Nanobody variants against a Rhodobacterales amino acid racemase

Target, an amino acid racemase from Rhodobacterales: MNTPRPIGILGGMGPEATVLMMQRIISCTPAARDQDHIQLLVDSNPQVPSRIDHLIRRTGPDPAPVLAGMAQQLETMGARALVMPCNTAHFYAPAITAACGIPLISMIEVVPDAIKASGLPVRKVGILASPAVRMTGIYDAPARSRGLAPLYCADEDEVLDLIQTIKAEGVTDASRQRLALLAAGLQAEGAECLVTACTEFSLLFDGLEADIPAFDALNETCRAVVDFAMQDLRTG

Starting nanobody, numbered sequentially along the chain: EVQLVESGGGLVQPGRSLTLSCAASGFTFSDHLTGWYRQAPGKQRELVAAIRGGRTRYADSVKGRFTISRDNAKNSIYLQMNSLRPEDTALYYCAAFPWKESASYWGQGTQVTVSS

Predicted structure:
Amino acid sequence: MNTPRPIGILGGMGPEATVLMMQRIISCTPAARDQDHIQLLVDSNPQVPSRIDHLIRRTGPDPAPVLAGMAQQLETMGARALVMPCNTAHFYAPAITAACGIPLISMIEVVPDAIKASGLPVRKVGILASPAVRMTGIYDAPARSRGLAPLYCADEDEVLDLIQTIKAEGVTDASRQRLALLAAGLQAEGAECLVTACTEFSLLFDGLEADIPAFDALNETCRAVVDFAMQDLRTG
Amino acid sequence: EVQLVESGGGLVQPGRSLTLSCAASGFTFSDHLTGWYRQAPGKQRELVAAIRGGRTRYADSVKGRFTISRDNAKNSIYLQMNSLRPEDTALYYCAAFPWKESASYWGQGTQVTVSS
Repeated sequence: MNTPRPIGILGGMGPEATVLMMQRIISCTPAARDQDHIQLLVDSNPQVPSRIDHLIRRTGPDPAPVLAGMAQQLETMGARALVMPCNTAHFYAPAITAACGIPLISMIEVVPDAIKASGLPVRKVGILASPAVRMTGIYDAPARSRGLAPLYCADEDEVLDLIQTIKAEGVTDASRQRLALLAAGLQAEGAECLVTACTEFSLLFDGLEADIPAFDALNETCRAVVDFAMQDLRTG
Repeated sequence: EVQLVESGGGLVQPGRSLTLSCAASGFTFSDHLTGWYRQAPGKQRELVAAIRGGRTRYADSVKGRFTISRDNAKNSIYLQMNSLRPEDTALYYCAAFPWKESASYWGQGTQVTVSS
């Protein structure tokens, strides 16, 4: 068939991030008519156990079996690849990929790949993300294997408070200013480019004022989704 | 289709000046982060100068000698290179980093050679 390959979204972590990913995939898709868009098979499951409770607090049920089950169901529905709009959930990627025969388009691989493909001569990457990303280390090995060194915000209490404020109040001028200050702090510590690697900060990415190049993990992942989904159309 | 086209390179004597130009098509420089990079033979690509809005940034090795500017009406950026030295010899690239697209665009480069 001359249609894009269907994509499975392991969602619900959170539900708003899932909707945002769907919107960004649509925005990234070159389309003149509805049939040019990608079939999205979405499991928006907010009952996936808390990643923070399991990984950081060491309490609550393991999310891995639930995520693996979601992956199997999406494959059965016809998904040709999987994607997750949640950075922290990538800690469980091995369980997901072991559960099915289709690839996971992984944020933690896609973002370092995009930086390398950009041609930028950078090593130090400032990561604007939840403290859970630093604590779990999910970007560390993928970044280092591509010659990149992650830097994280020193003021983790400010990062977490800002994320919670954006969740509660949405995007405001105050939240944009607070994110810009965090970005400036990373630049002052030697970051040569920036990555926004949580959904709340992805909402602010368009307005992020920085004097160094910036990448958004959600946008880069959505581009990789579109590239994957469209691959057969270009070849045949 | 985005294209960035550099011009203005050439062979010059030490102490002289050159102006590099970069014109964009399919893309508007506007308030996006843009700039000039260079790569000397056997070296890694390095930042020379960047501009976003009214703010500029320069590599230490060129500060005070080079000036970046933007002309929105011509959809172009420029690099004024004064007091050129042999170590400025490199292939100079124009680059743009549109904030909304998380994209990087590069030109093909223009050669600057500084020698007696």

Every structure and binding outcome described here is predicted by computation rather than measured.

Round 1. R52P replaces an arginine in the binder's CDR2 with proline. The starting nanobody has no reliable placement on the target, so the arginine's contacts are unknown. Under R52P, predicted affinity goes down. The variant cannot be placed reliably either, leaving no contacts to explain the loss. The starting design remains the parent sequence, the best so far and the basis for further changes.

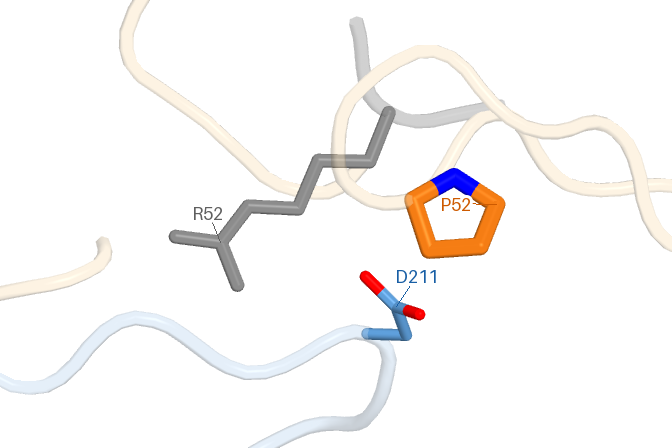
R52P near target D211, with the old binder laid onto the new pose (old side chain gray, new one orange, target residues blue). Each close-up shows one of several predicted models, with close polar atoms joined by dashes; only those that persist from model to model count as bonds in the text.

Round 2. R55K+R57G replaces two CDR2 arginines, neither of which has an assignable partner. On this prediction, the pair would make binding weaker. The binder's position stays uncertain, and the effects of the two changes cannot be separated. Both arginines are retained.

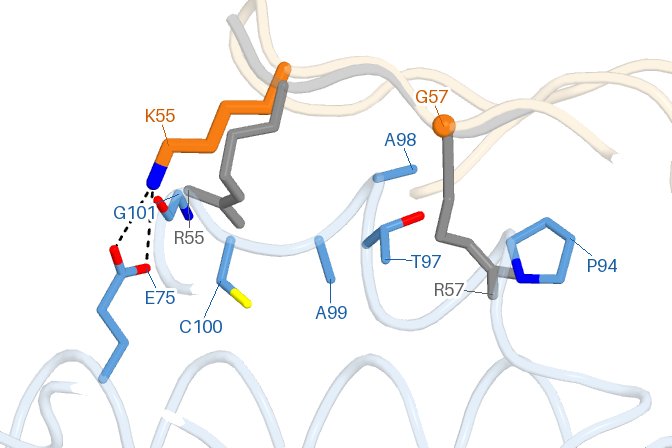
R55K+R57G with target E75, P94 and T97 to G101, the old binder laid onto the new pose.

Round 3. The change is L33Y, at a CDR1 leucine whose contacts are likewise undefined. The predicted effect is a looser hold on the target. No dependable complex emerges to show why, and the parent sequence stands.

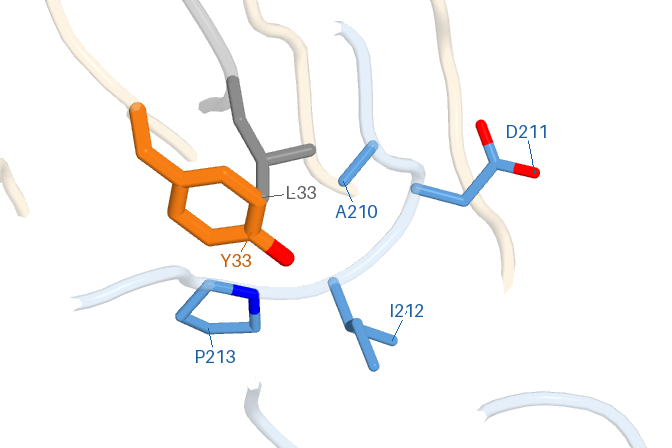
L33Y beside target A210, D211, I212 and P213.

Round 4. R52H+S102Y alters CDR2 and CDR3 together, at residues with no established contacts. Under this pair, computed affinity falls. The binding orientation is still unresolved, so the loss has no structural explanation, and neither change is kept.

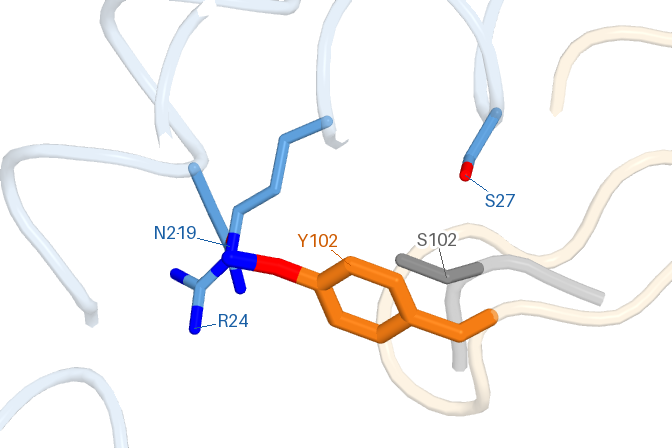
S102Y with target R24, S27 and N219, the old binder laid onto the new pose.

Round 5. S104A removes the hydroxyl from a CDR3 serine with no known partner. On this prediction, it would make binding stronger. The nanobody now adopts a well-defined pose in which A104 grazes target S118. A methyl group may be easier to bury here than a hydroxyl, though so light a contact explains little. S104A enters the parent sequence.

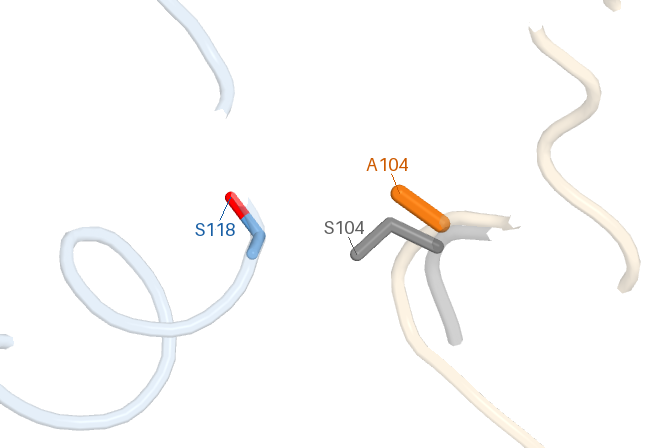
S104A beside target S118.

Round 6. The change is K100Y in CDR3. The lysine lies against target D206 and forms a salt bridge with it, while its backbone hydrogen-bonds to target R223. The modelled hold becomes far looser, and the binder loses its defined placement. The lost charge pair may contribute, but a bulky, rigid ring may simply fit this part of the loop poorly. K100Y is discarded.

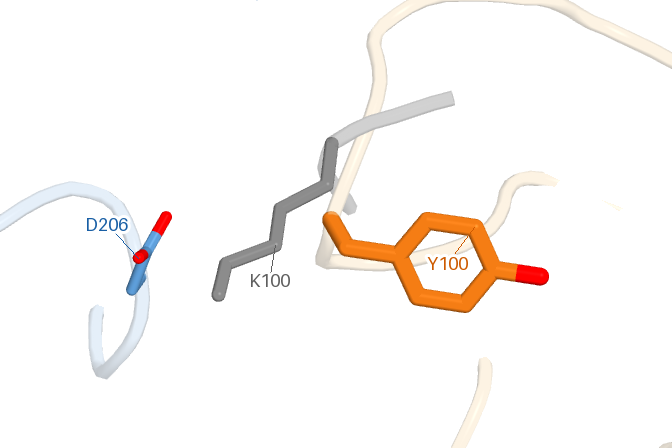
K100Y beside target D206.

Round 7. A103R lengthens a CDR3 residue that makes no consistent contact with the target. Under A103R, predicted affinity goes up. The arginine sits near target R223, a like-charge pairing that would ordinarily be unfavorable and does not explain the gain. Binder S102 now rests on target F205, so the benefit may come indirectly from a loop adjustment. A103R is carried forward.

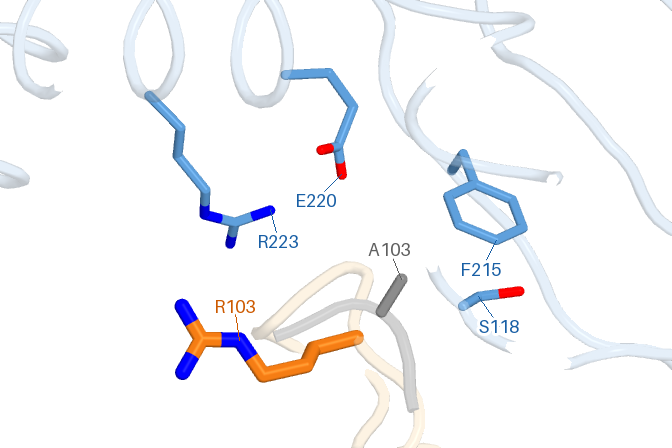
A103R with target S118, F215, E220 and R223.

Round 8. L33Y+R52K alters a leucine nestled against target D211, I212 and P213 and an arginine lying on target E209. On this prediction, the pair would weaken binding. Y33 keeps the leucine's partners and hydrogen-bonds to the target backbone at D211, while K52 does so at L208. Binder R57 and A104 gain packing on target D211 and S118, respectively, but binder R55, S102 and W106 lose theirs on target D211, F205 and L120. That rearrangement may outweigh the new bonds, although neither change can be singled out. The parent sequence stands.

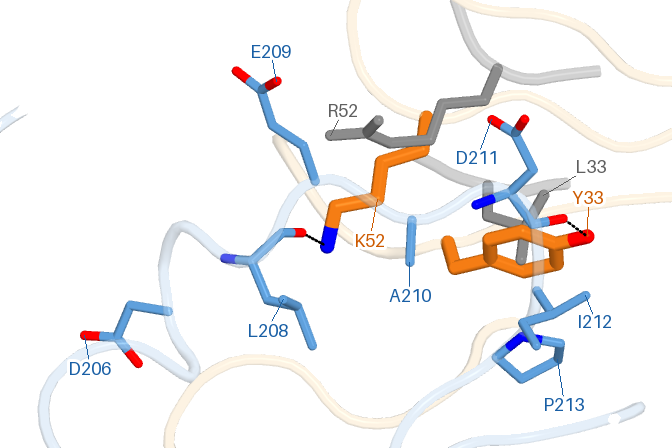
L33Y+R52K with target D206 and L208 to P213.

Round 9. The change is R52Y+R57L in CDR2, where R52 leans on target E209 and R57 hydrogen-bonds to the backbone of target D211. The expected hold is much looser, with no reliable pose remaining. Removing two positive, hydrogen-bonding side chains plausibly leaves CDR2 poorly matched to this acidic target loop. Neither change is adopted.

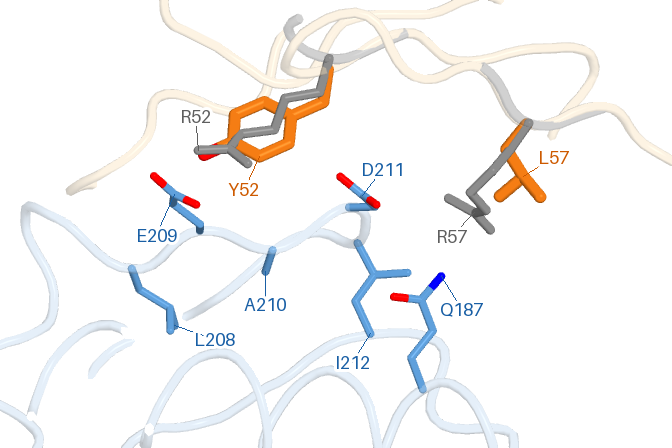
R52Y+R57L with target Q187 and L208 to I212, the variant laid onto the earlier design's pose.

Round 10. W99Q replaces a CDR3 tryptophan that rests on target D206 and G207. Under W99Q, computed affinity rises. The glutamine hydrogen-bonds to the target backbone at F205 and L208 and packs against F205 and A214. The bond from the binder's K100 backbone to target R223 reappears and binder A104 meets target L120, while binder S102 leaves target F205. A slim, flexible amide probably satisfies exposed backbone groups better than the indole does. W99Q joins the parent sequence.

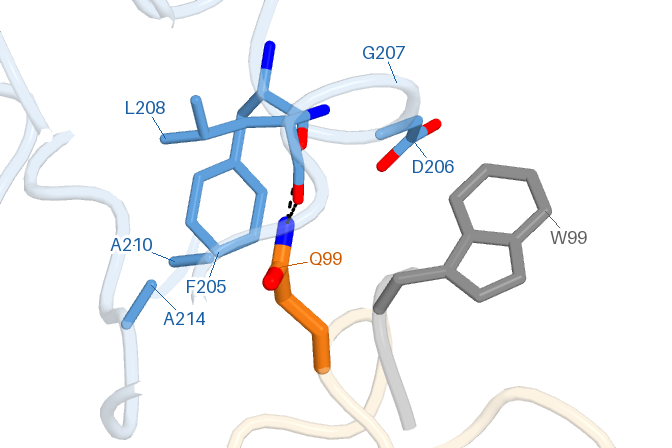
W99Q with target F205 to L208, A210 and A214.

Round 11. F29V+Q99Y changes a CDR1 phenylalanine with no persistent target contact and the glutamine bonded to target F205 and L208. On this prediction, binding would be weaker. Y99 still touches target A214, but its hydrogen bonds go to the target backbone at A210 and I212. Binder R52 loses its own bond to target A210, and binder F97 comes away from target A214 and F215. The tyrosine may displace these neighbors, though F29V could also disturb the fold of CDR1. Both changes are dropped.

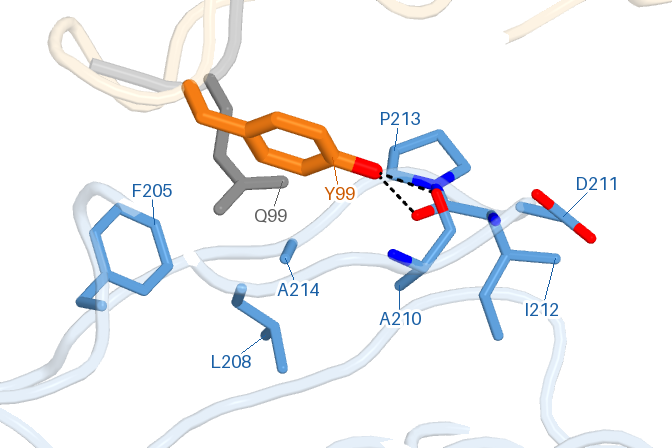
Q99Y with target F205, L208 and A210 to A214.

Round 12. The change is R52Y alone, removing an arginine that lies along target E209 and hydrogen-bonds to the backbone of target A210. The predicted hold is far looser, and the binder can no longer be placed with confidence. This change thus causes a large loss even with binder R57 intact, probably because tyrosine cannot reproduce arginine's charge and bonding geometry. R52 stays.

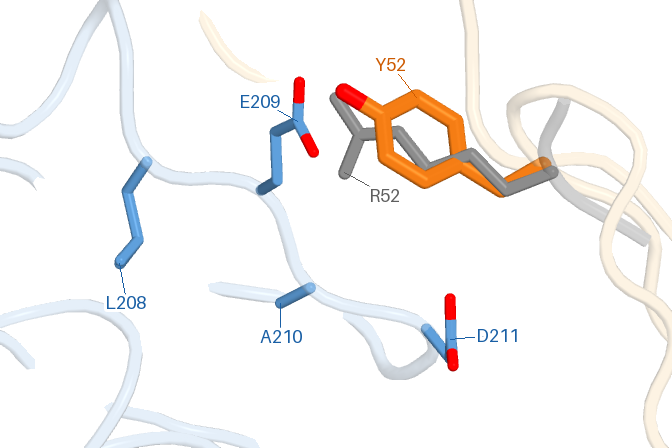
R52Y beside target L208, E209, A210 and D211.

Round 13. Q99N+K100G shortens adjacent CDR3 residues. The glutamine contacts target F205, L208 and A214, while the lysine touches target D206 and bonds through its backbone to target R223. Under the pair, modelled affinity goes up. N99 only brushes target D206, L208 and E209, and G100 is similarly light on target F205, D206 and N219. In the binder framework, Y37 reaches target L120 and R45 bonds to the backbone of target G119. Binder R52 adds packing on target A210, while binder F97 and A104 lose some packing. Glycine may let the loop settle differently, but these mixed contacts do not clearly explain the gain, and neither change is isolated. Both are carried forward.

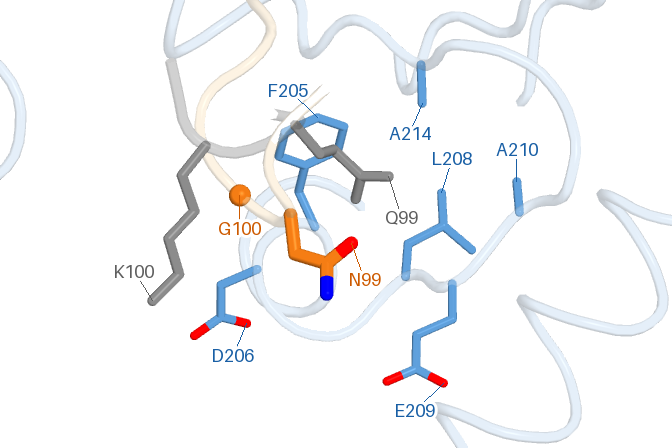
Q99N+K100G with target F205, D206, L208 to A210 and A214.

Round 14. P98F+N99Q replaces a CDR3 proline with no regular target contact and the asparagine that skims target D206, L208 and E209. On this prediction, the pair would strengthen binding. The pose shifts, and Q99 rests on target F205 and bonds to the backbone of target L208, while F98 finds no steady partner. Binder F97 regains target F215, and binder S102 and the G100 backbone hydrogen-bond to target R223. The contacts gained in round 13 are lost. Glutamine's longer reach and a backbone freed of proline may both help. The pair enters the parent sequence.

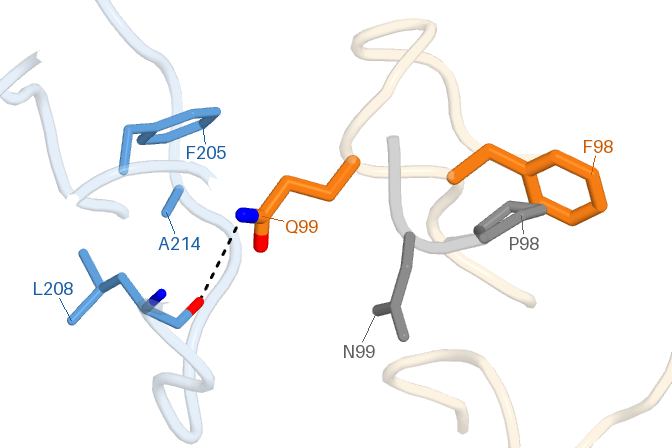
P98F+N99Q with target F205, L208 and A214, the old binder laid onto the new pose.

Round 15. The change is R52D, reversing the charge of the CDR2 residue that contacts target E209 and the backbone of target A210. The computed hold is much looser, and no trustworthy pose remains. Aspartate is probably repelled by target E209 and D211, and its side chain cannot donate the arginine's hydrogen bond. The parent sequence is unchanged.

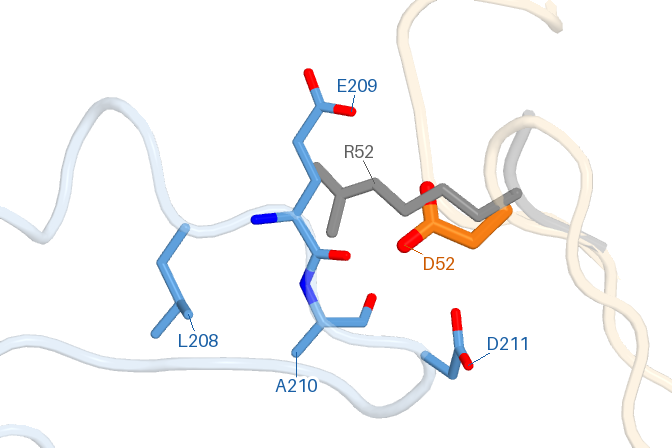
R52D with target L208 to D211, the variant laid onto the earlier design's pose.

The best design overall comes from round 14. It carries P98F+W99Q+K100G+A103R+S104A, all in CDR3, has a confidently modelled interface, and is predicted to bind far better than the start.

Its sequence is: EVQLVESGGGLVQPGRSLTLSCAASGFTFSDHLTGWYRQAPGKQRELVAAIRGGRTRYADSVKGRFTISRDNAKNSIYLQMNSLRPEDTALYYCAAFFQGESRAYWGQGTQVTVSS

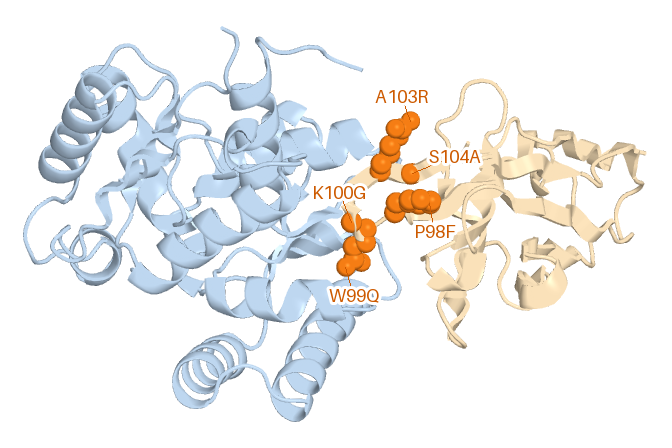
The whole final complex, with the target pale blue, the binder pale orange and side chains that differ from the start as orange spheres.

The predictions favor a binder that meets the target's acidic loop, L208 to P213, with positive hydrogen-bond donors. Binder R52, R55 and R57 bond to the target backbone at A210, E209 and D211, respectively, and R55 adds a salt bridge to target D211. Beside them, a leucine at binder position 33 covers target D211 to P213.

The neighboring nonpolar surface suits aromatic and small side chains. Binder F97 lies on target L120, P213 and F215, and framework Y37 and W106 on target P121, with W106 also bonding to the backbone of target G119. Binder A104 touches target L120 and pairs backbone to backbone with target S118. Elsewhere in CDR3, the models favor glutamine at 99 against target F205 and L208, and accommodate glycine at 100 and serine at 102, both bonded to target R223 and the serine also to target E220. Binder R103 is favored without a clear contact explanation, and F98 is supported only as part of a pair.

The predictions argue most strongly against tyrosine or aspartate at binder position 52 and tyrosine at 100, and every variant lacking R52 fares worse than its parent sequence. They also disfavor tyrosine at 33 and large aromatics at 99, where a slender amide appears better suited to the target's exposed backbone.